Q: The target is a carrier domain-containing protein from Bacillaceae: MDYRNIEDIVKGMWLEAFKKNEISTQEDFFDLGGHSLMAAQLVTKMRETFKVNISLLTFFDNSSIESLAERIYQLRAEIENVDSNEIKK

The starting nanobody, numbered sequentially, is: DVQLVESGGGLVHPGGSLRLSCAASGRTSSIKAYGWFRQAPGKDREFVAAIIWSDGSTYYADSVQGRFTISRDNDKNSVYLQMNSLKPEDTAVYYCAAKKGSLFVRDEDRYYYWGRGTQVTVSS

Folding the sequences together gives this model.
Amino acid sequence: MDYRNIEDIVKGMWLEAFKKNEISTQEDFFDLGGHSLMAAQLVTKMRETFKVNISLLTFFDNSSIESLAERIYQLRAEIENVDSNEIKK
Amino acid sequence: DVQLVESGGGLVHPGGSLRLSCAASGRTSSIKAYGWFRQAPGKDREFVAAIIWSDGSTYYADSVQGRFTISRDNDKNSVYLQMNSLKPEDTAVYYCAAKKGSLFVRDEDRYYYWGRGTQVTVSS
Repeated sequence: MDYRNIEDIVKGMWLEAFKKNEISTQEDFFDLGGHSLMAAQLVTKMRETFKVNISLLTFFDNSSIESLAERIYQLRAEIENVDSNEIKK
Repeated sequence: DVQLVESGGGLVHPGGSLRLSCAASGRTSSIKAYGWFRQAPGKDREFVAAIIWSDGSTYYADSVQGRFTISRDNDKNSVYLQMNSLKPEDTAVYYCAAKKGSLFVRDEDRYYYWGRGTQVTVSS
């Protein structure tokens, strides 16, 4: 699964959770009005969808769509033994 | 919840140097990268330089490579732009910006927090 697919899926989850038509990949989850229960629900959905064991702490440390998608991509690459440094900065 | 304040702009002769500062305050622990952008009169805003907070990696526009240096001071939550060998075409308002991710550092649409800018004028 490439990075752009992961980013798009994470964005879709946030759009649904916040009931919005658009969210910037840079907006902070908590600035948007997110709270701990919503974060826990999203973490559960992401674990199931991406088959990765992300923690709630990881979510809080990576509280934008881009930072969270980057972390998910890294975790999937570790499971698949693939070099995650391929993403252009 | 993050505020960025630029300083250090001014008037300088061609070939001169200036050092811009960007003081970050508020909830800065979530910031993964900082960048400098500039906008000359009548032109689109353009990327100048970026620094990744976690590892200190730096990135530069081709037009400033070798003349400008971005750096950071962790203790002061500050980012700097050392500008050497300044040219009239470097004249612009310079903006500090910050983002909550470490990818696509050249893309201004990926930066969420922006300062008000500081004027740099390079003139005879």

A: Every structure and binding effect here comes from computation, not experiment.

Q: The first design makes L103R and V105D in CDR3. L103 packs against target Y3, E70, I87 and K89; V105 grazes K89. Is it predicted to outperform the start?

A: No, it falls far short, with no reliable pose. Charged side chains probably suit this partly hydrophobic patch poorly.

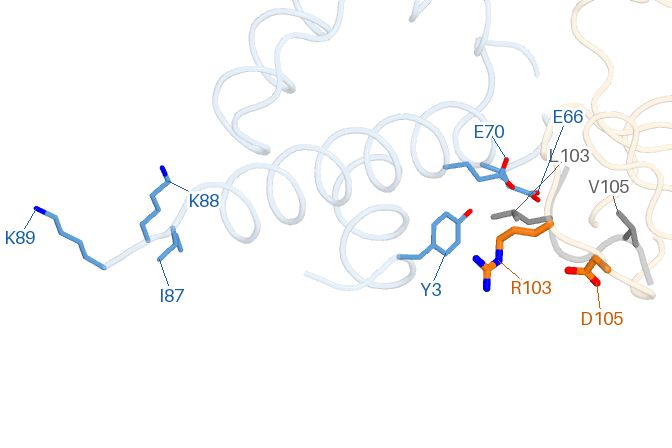
L103R and V105D near target Y3, I87 and K89, with old side chains gray, new ones orange and target residues blue. Each close-up shows one of several predicted models, with close polar atoms joined by dashes; the text counts only contacts that most of the models share.

Q: CDR1's R27 salt-bridges target D28, and CDR3's S102 hydrogen-bonds target E66 and E70. Do R27H and S102K undermine predicted binding?

A: Yes, and the pose becomes uncertain. Despite the nearby acids, lysine may be too long to replace serine.

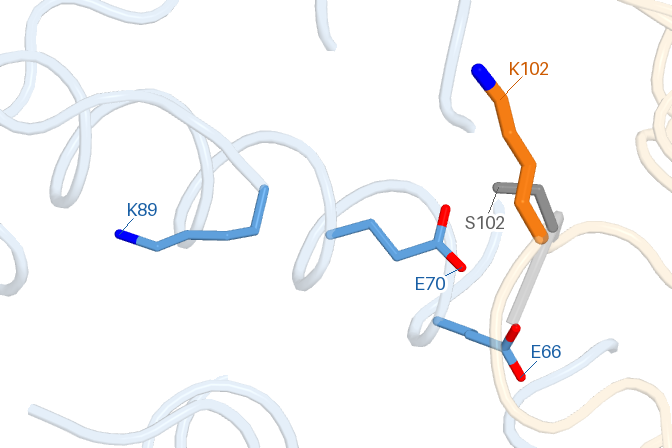
S102K beside target E66 and E70.

Q: Assess whether S102P and L103E damage binding. Both original residues hydrogen-bond target E66 through their backbones.

A: Predicted binding suffers badly, without a dependable pose. Proline lacks a backbone NH, and glutamate would face acidic neighbours; either could be responsible.

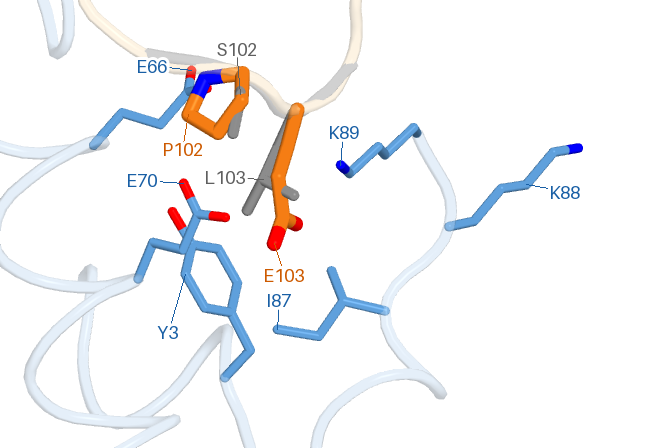
S102P and L103E, overlaid on the earlier pose, near target E66 and E70.

Q: In CDR3, K99 salt-bridges target E66 and F104 rests against target Y3 and R4. How does K99H with F104W stack up?

A: Far behind in the predictions, with no clear placement. Mostly neutral histidine would probably forfeit the salt bridge.

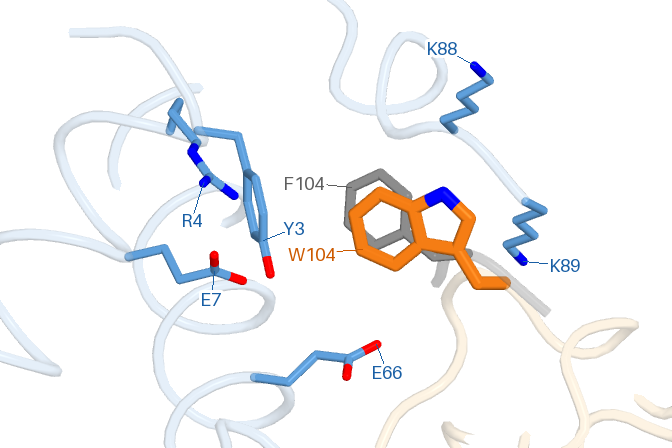
F104W beside target Y3 and R4.

Q: CDR3's R110 salt-bridges target E7 and E66, touches Q26 and lies near like-charged R4. Y113 skims target D28 and D31. Are R110Y and Y113V expected to enhance or reduce affinity?

A: To reduce it sharply, leaving the pose unresolved. Losing a charge that serves two acids is a plausible cause.

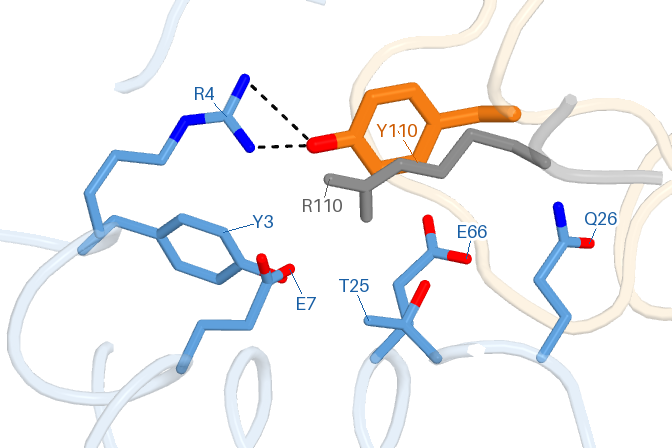
R110Y near target E7 and E66.

Q: Next come R27N and K100R. Both original residues salt-bridge target D28, and CDR3's K100 also bonds through its backbone to Q26, S64 and S67. Is this predicted to outperform the start?

A: Yes, by far, and it becomes the working design. R100 salt-bridges target D31, hydrogen-bonds Q26's backbone and lies against D28 and S64. Binder N27 makes no steady contact, while Y112 gains a hydrogen bond to target E27. Arginine's broad, multi-donor tip may explain the gain, though neither edit is isolated.

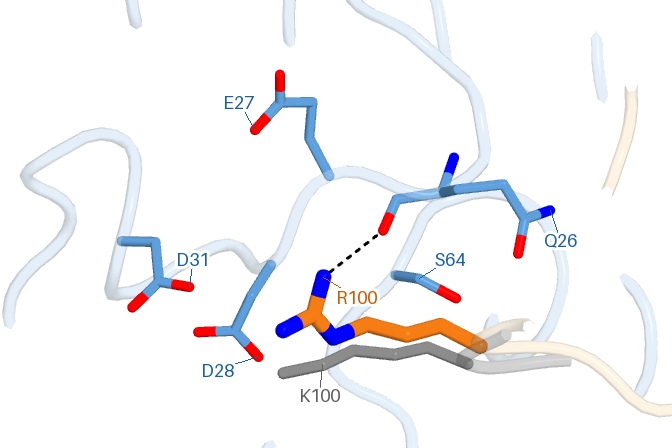
K100R among target Q26, D28, D31 and S64.

Q: K99 pairs with target E66, while CDR3's Y112 leans on target Q26 and E27. Do K99T and Y112Q undermine the working design?

A: Severely, in the prediction, and no trustworthy pose emerges. Both K99 replacements remove a positive charge, suggesting that it matters.

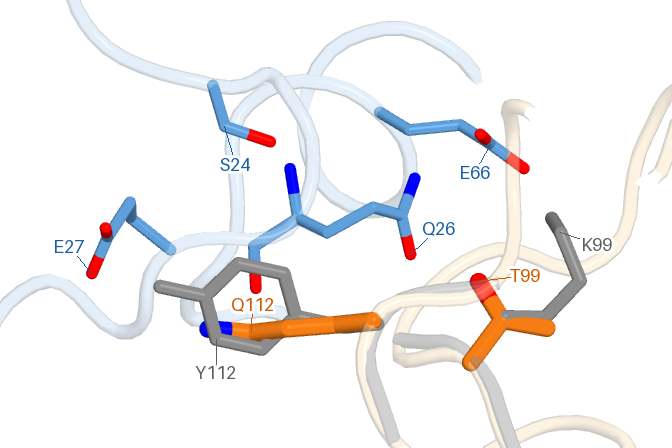
K99T and Y112Q, overlaid on the earlier pose, near target Q26, E27 and E66.

Q: Assess whether R100A and R106D damage binding. R100 reaches target Q26, D28, D31 and S64; CDR3's R106 just brushes target K89.

A: Predicted binding suffers. A100 keeps its backbone bonds but loses the D31 salt bridge and the packing on D28 and S64, probably the main cost. D106 has no lasting contact.

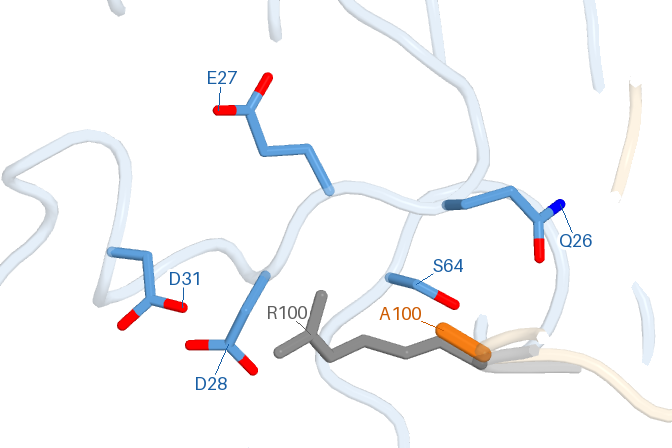
R100A near target D28, D31 and S64.

Q: How does F104W with Y112G stack up? F104 sits against target Y3; Y112 contacts target Q26 and hydrogen-bonds E27.

A: Ahead in the predictions, so both edits are kept. W104 still meets Y3, G112 hardly reaches Q26, and binder N27 now hydrogen-bonds target D28 and D31. Removing tyrosine may let the loops settle differently. Tryptophan's tolerance here also points to K99H as the earlier problem.

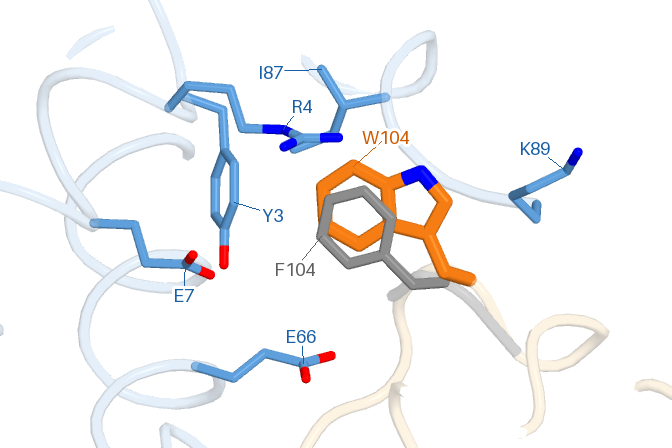
F104W beside target Y3 and R4.

Q: R100 now salt-bridges target D28 and D31, while CDR3's Y111 grazes target Q26. Are R100F and Y111W expected to enhance or reduce affinity?

A: To reduce it greatly. F100 still lies against D28 and S64 but forms no salt bridges, and binder N27 loses D31. W111 remains peripheral. Bulk apparently cannot replace charge here.

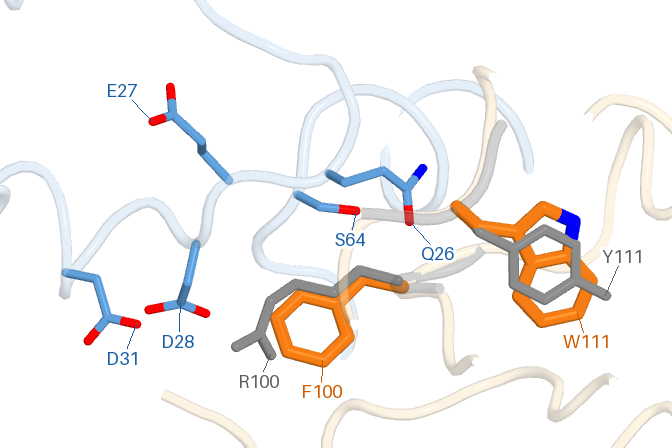
R100F and Y111W near target Q26, D28 and D31.

Q: CDR1's S30 hydrogen-bonds target D28 and S63, and L103 packs against target Y3, E70 and I87. Is S30N with L103I predicted to outperform the working design?

A: Yes, and both carry forward. N30 keeps S63, bonds to target F60's backbone and touches D61. I103 adds packing against E66, and binder V105 settles onto K89, although R100 loses a backbone bond to S67. Asparagine's reach or isoleucine's branching may improve the fit.

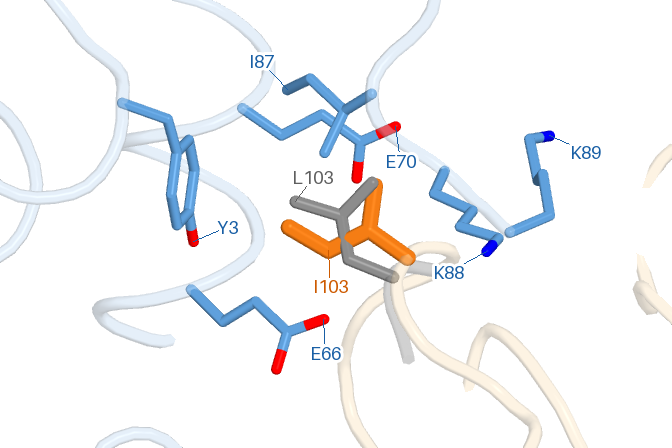
L103I among target Y3, E66, E70 and I87.

Q: Binder N27 hydrogen-bonds target D28 and D31, and R110 bridges target E7 and E66. Do N27Y and R110Y undermine predicted binding?

A: Yes, heavily. Y27 only rests against its two acids, and Y110 keeps just a backbone bond to target Q26. The lost polar pairings probably explain the drop.

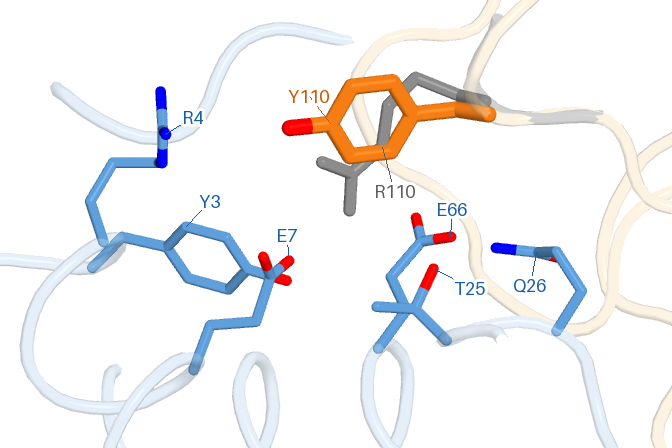
R110Y near target E7, Q26 and E66.

Q: Assess whether G101Q and G112S damage binding. Both CDR3 glycines lightly touch target Q26, and G101 also skims E66 and E70.

A: Predicted binding suffers greatly, with no settled pose. Such light contacts explain little; the loop may need glycine's compactness or flexibility.

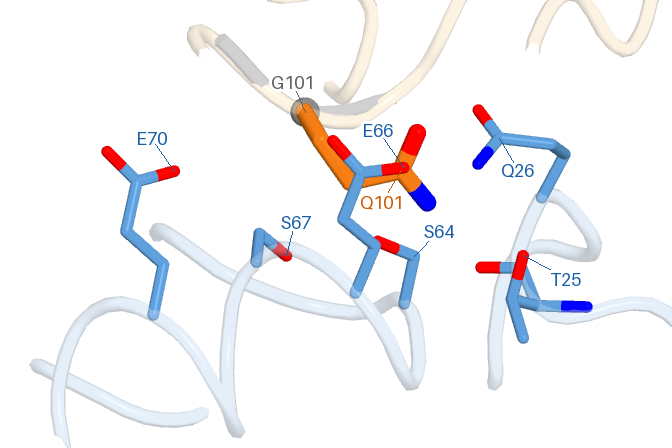
G101Q, overlaid on the earlier pose, near target Q26, E66 and E70.

Q: S102 hydrogen-bonds target E70, and G112 sits at the edge of target Q26. How does S102T with G112I stack up?

A: Far behind in the predictions, despite new contacts. T102 adds bonds to target E66 and K89, and I112 packs against Q26 and E27. However, binder N27 loses its bonds to D28 and D31, so added bulk may shift the loops.

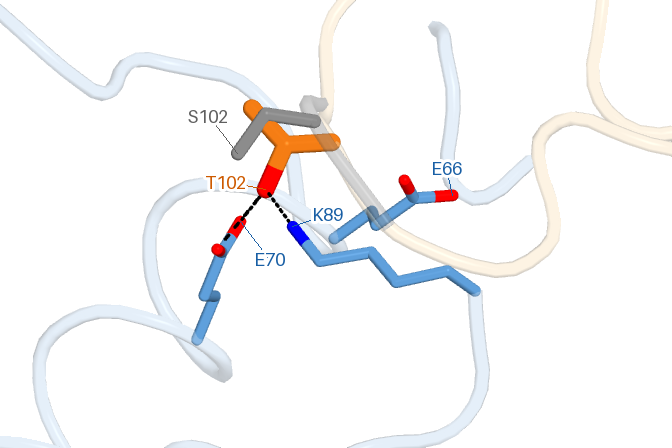
S102T beside target E66, E70 and K89.

Q: R100 pairs with target D31, and V105 rests on target K89. Are R100H and V105E expected to enhance or reduce affinity?

A: To reduce it substantially, with the pose in doubt. Glutamate could pair with K89, but short, mostly neutral histidine probably cannot do arginine's job.

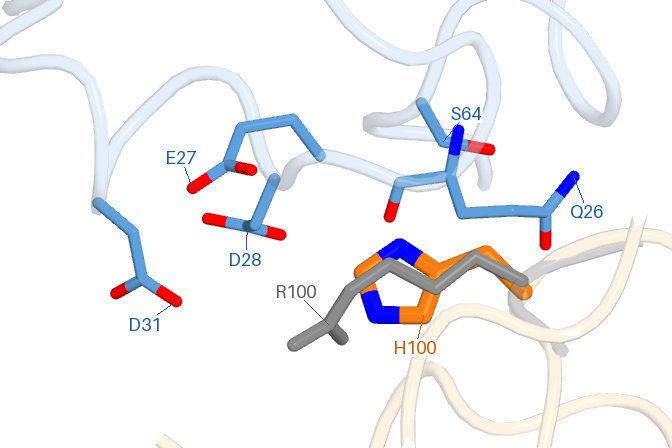
R100H near target D28 and D31.

Q: R100 salt-bridges target D31, and R110 salt-bridges target E7 and E66. Is R100L with R110K predicted to outperform the working design?

A: No, it trails by far. L100 touches D28 and S64 without a salt bridge, and K110 barely reaches T25, Q26 and E66. Binder N27 loses both hydrogen bonds, and new contacts from binder K32 and S102 don't compensate. Position 110 may need arginine's reach as well as its charge.

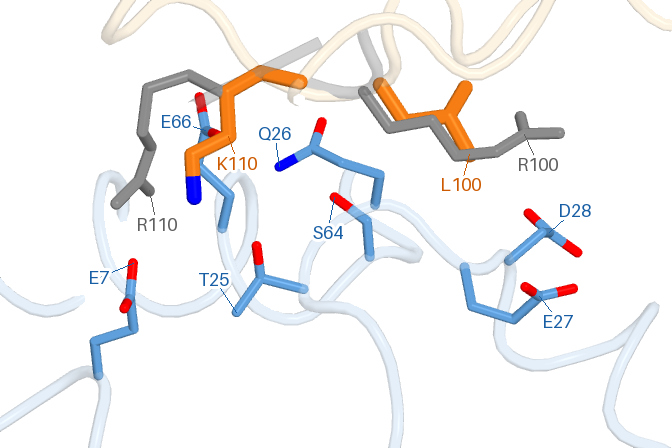
R100L and R110K near target E7, D28 and E66.

Q: Which design is best overall?

A: The one carrying R27N, S30N, K100R, L103I, F104W and Y112G. It is predicted to bind far better than the start, with a confidently modelled interface: DVQLVESGGGLVHPGGSLRLSCAASGNTSNIKAYGWFRQAPGKDREFVAAIIWSDGSTYYADSVQGRFTISRDNDKNSVYLQMNSLKPEDTAVYYCAAKRGSIWVRDEDRYGYWGRGTQVTVSS

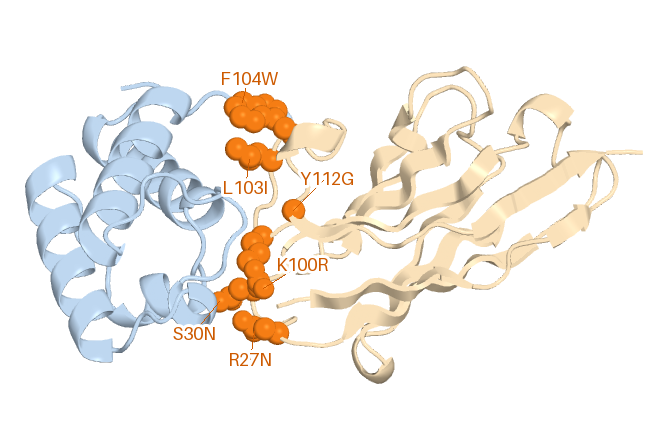
The final complex, with the target pale blue, the binder pale orange and changed side chains as orange spheres.

Q: What does this target want from a binder?

A: The predictions favor positive CDR3 side chains facing its acids: K99 for target E66, R100 for D28 and D31, and R110 for E7 and E66. They also favor hydrophobic I103 and W104 against target Y3 and I87, with V105 on K89. Small polar residues complete the interface: binder S102 at target E70, N27 at D28 and D31, and N30 at F60 and S63.

They disfavor removing those positive charges, putting charge at binder position 103, or enlarging G101, S102 or G112. Because every edit comes paired with another, these single-position preferences remain inferences.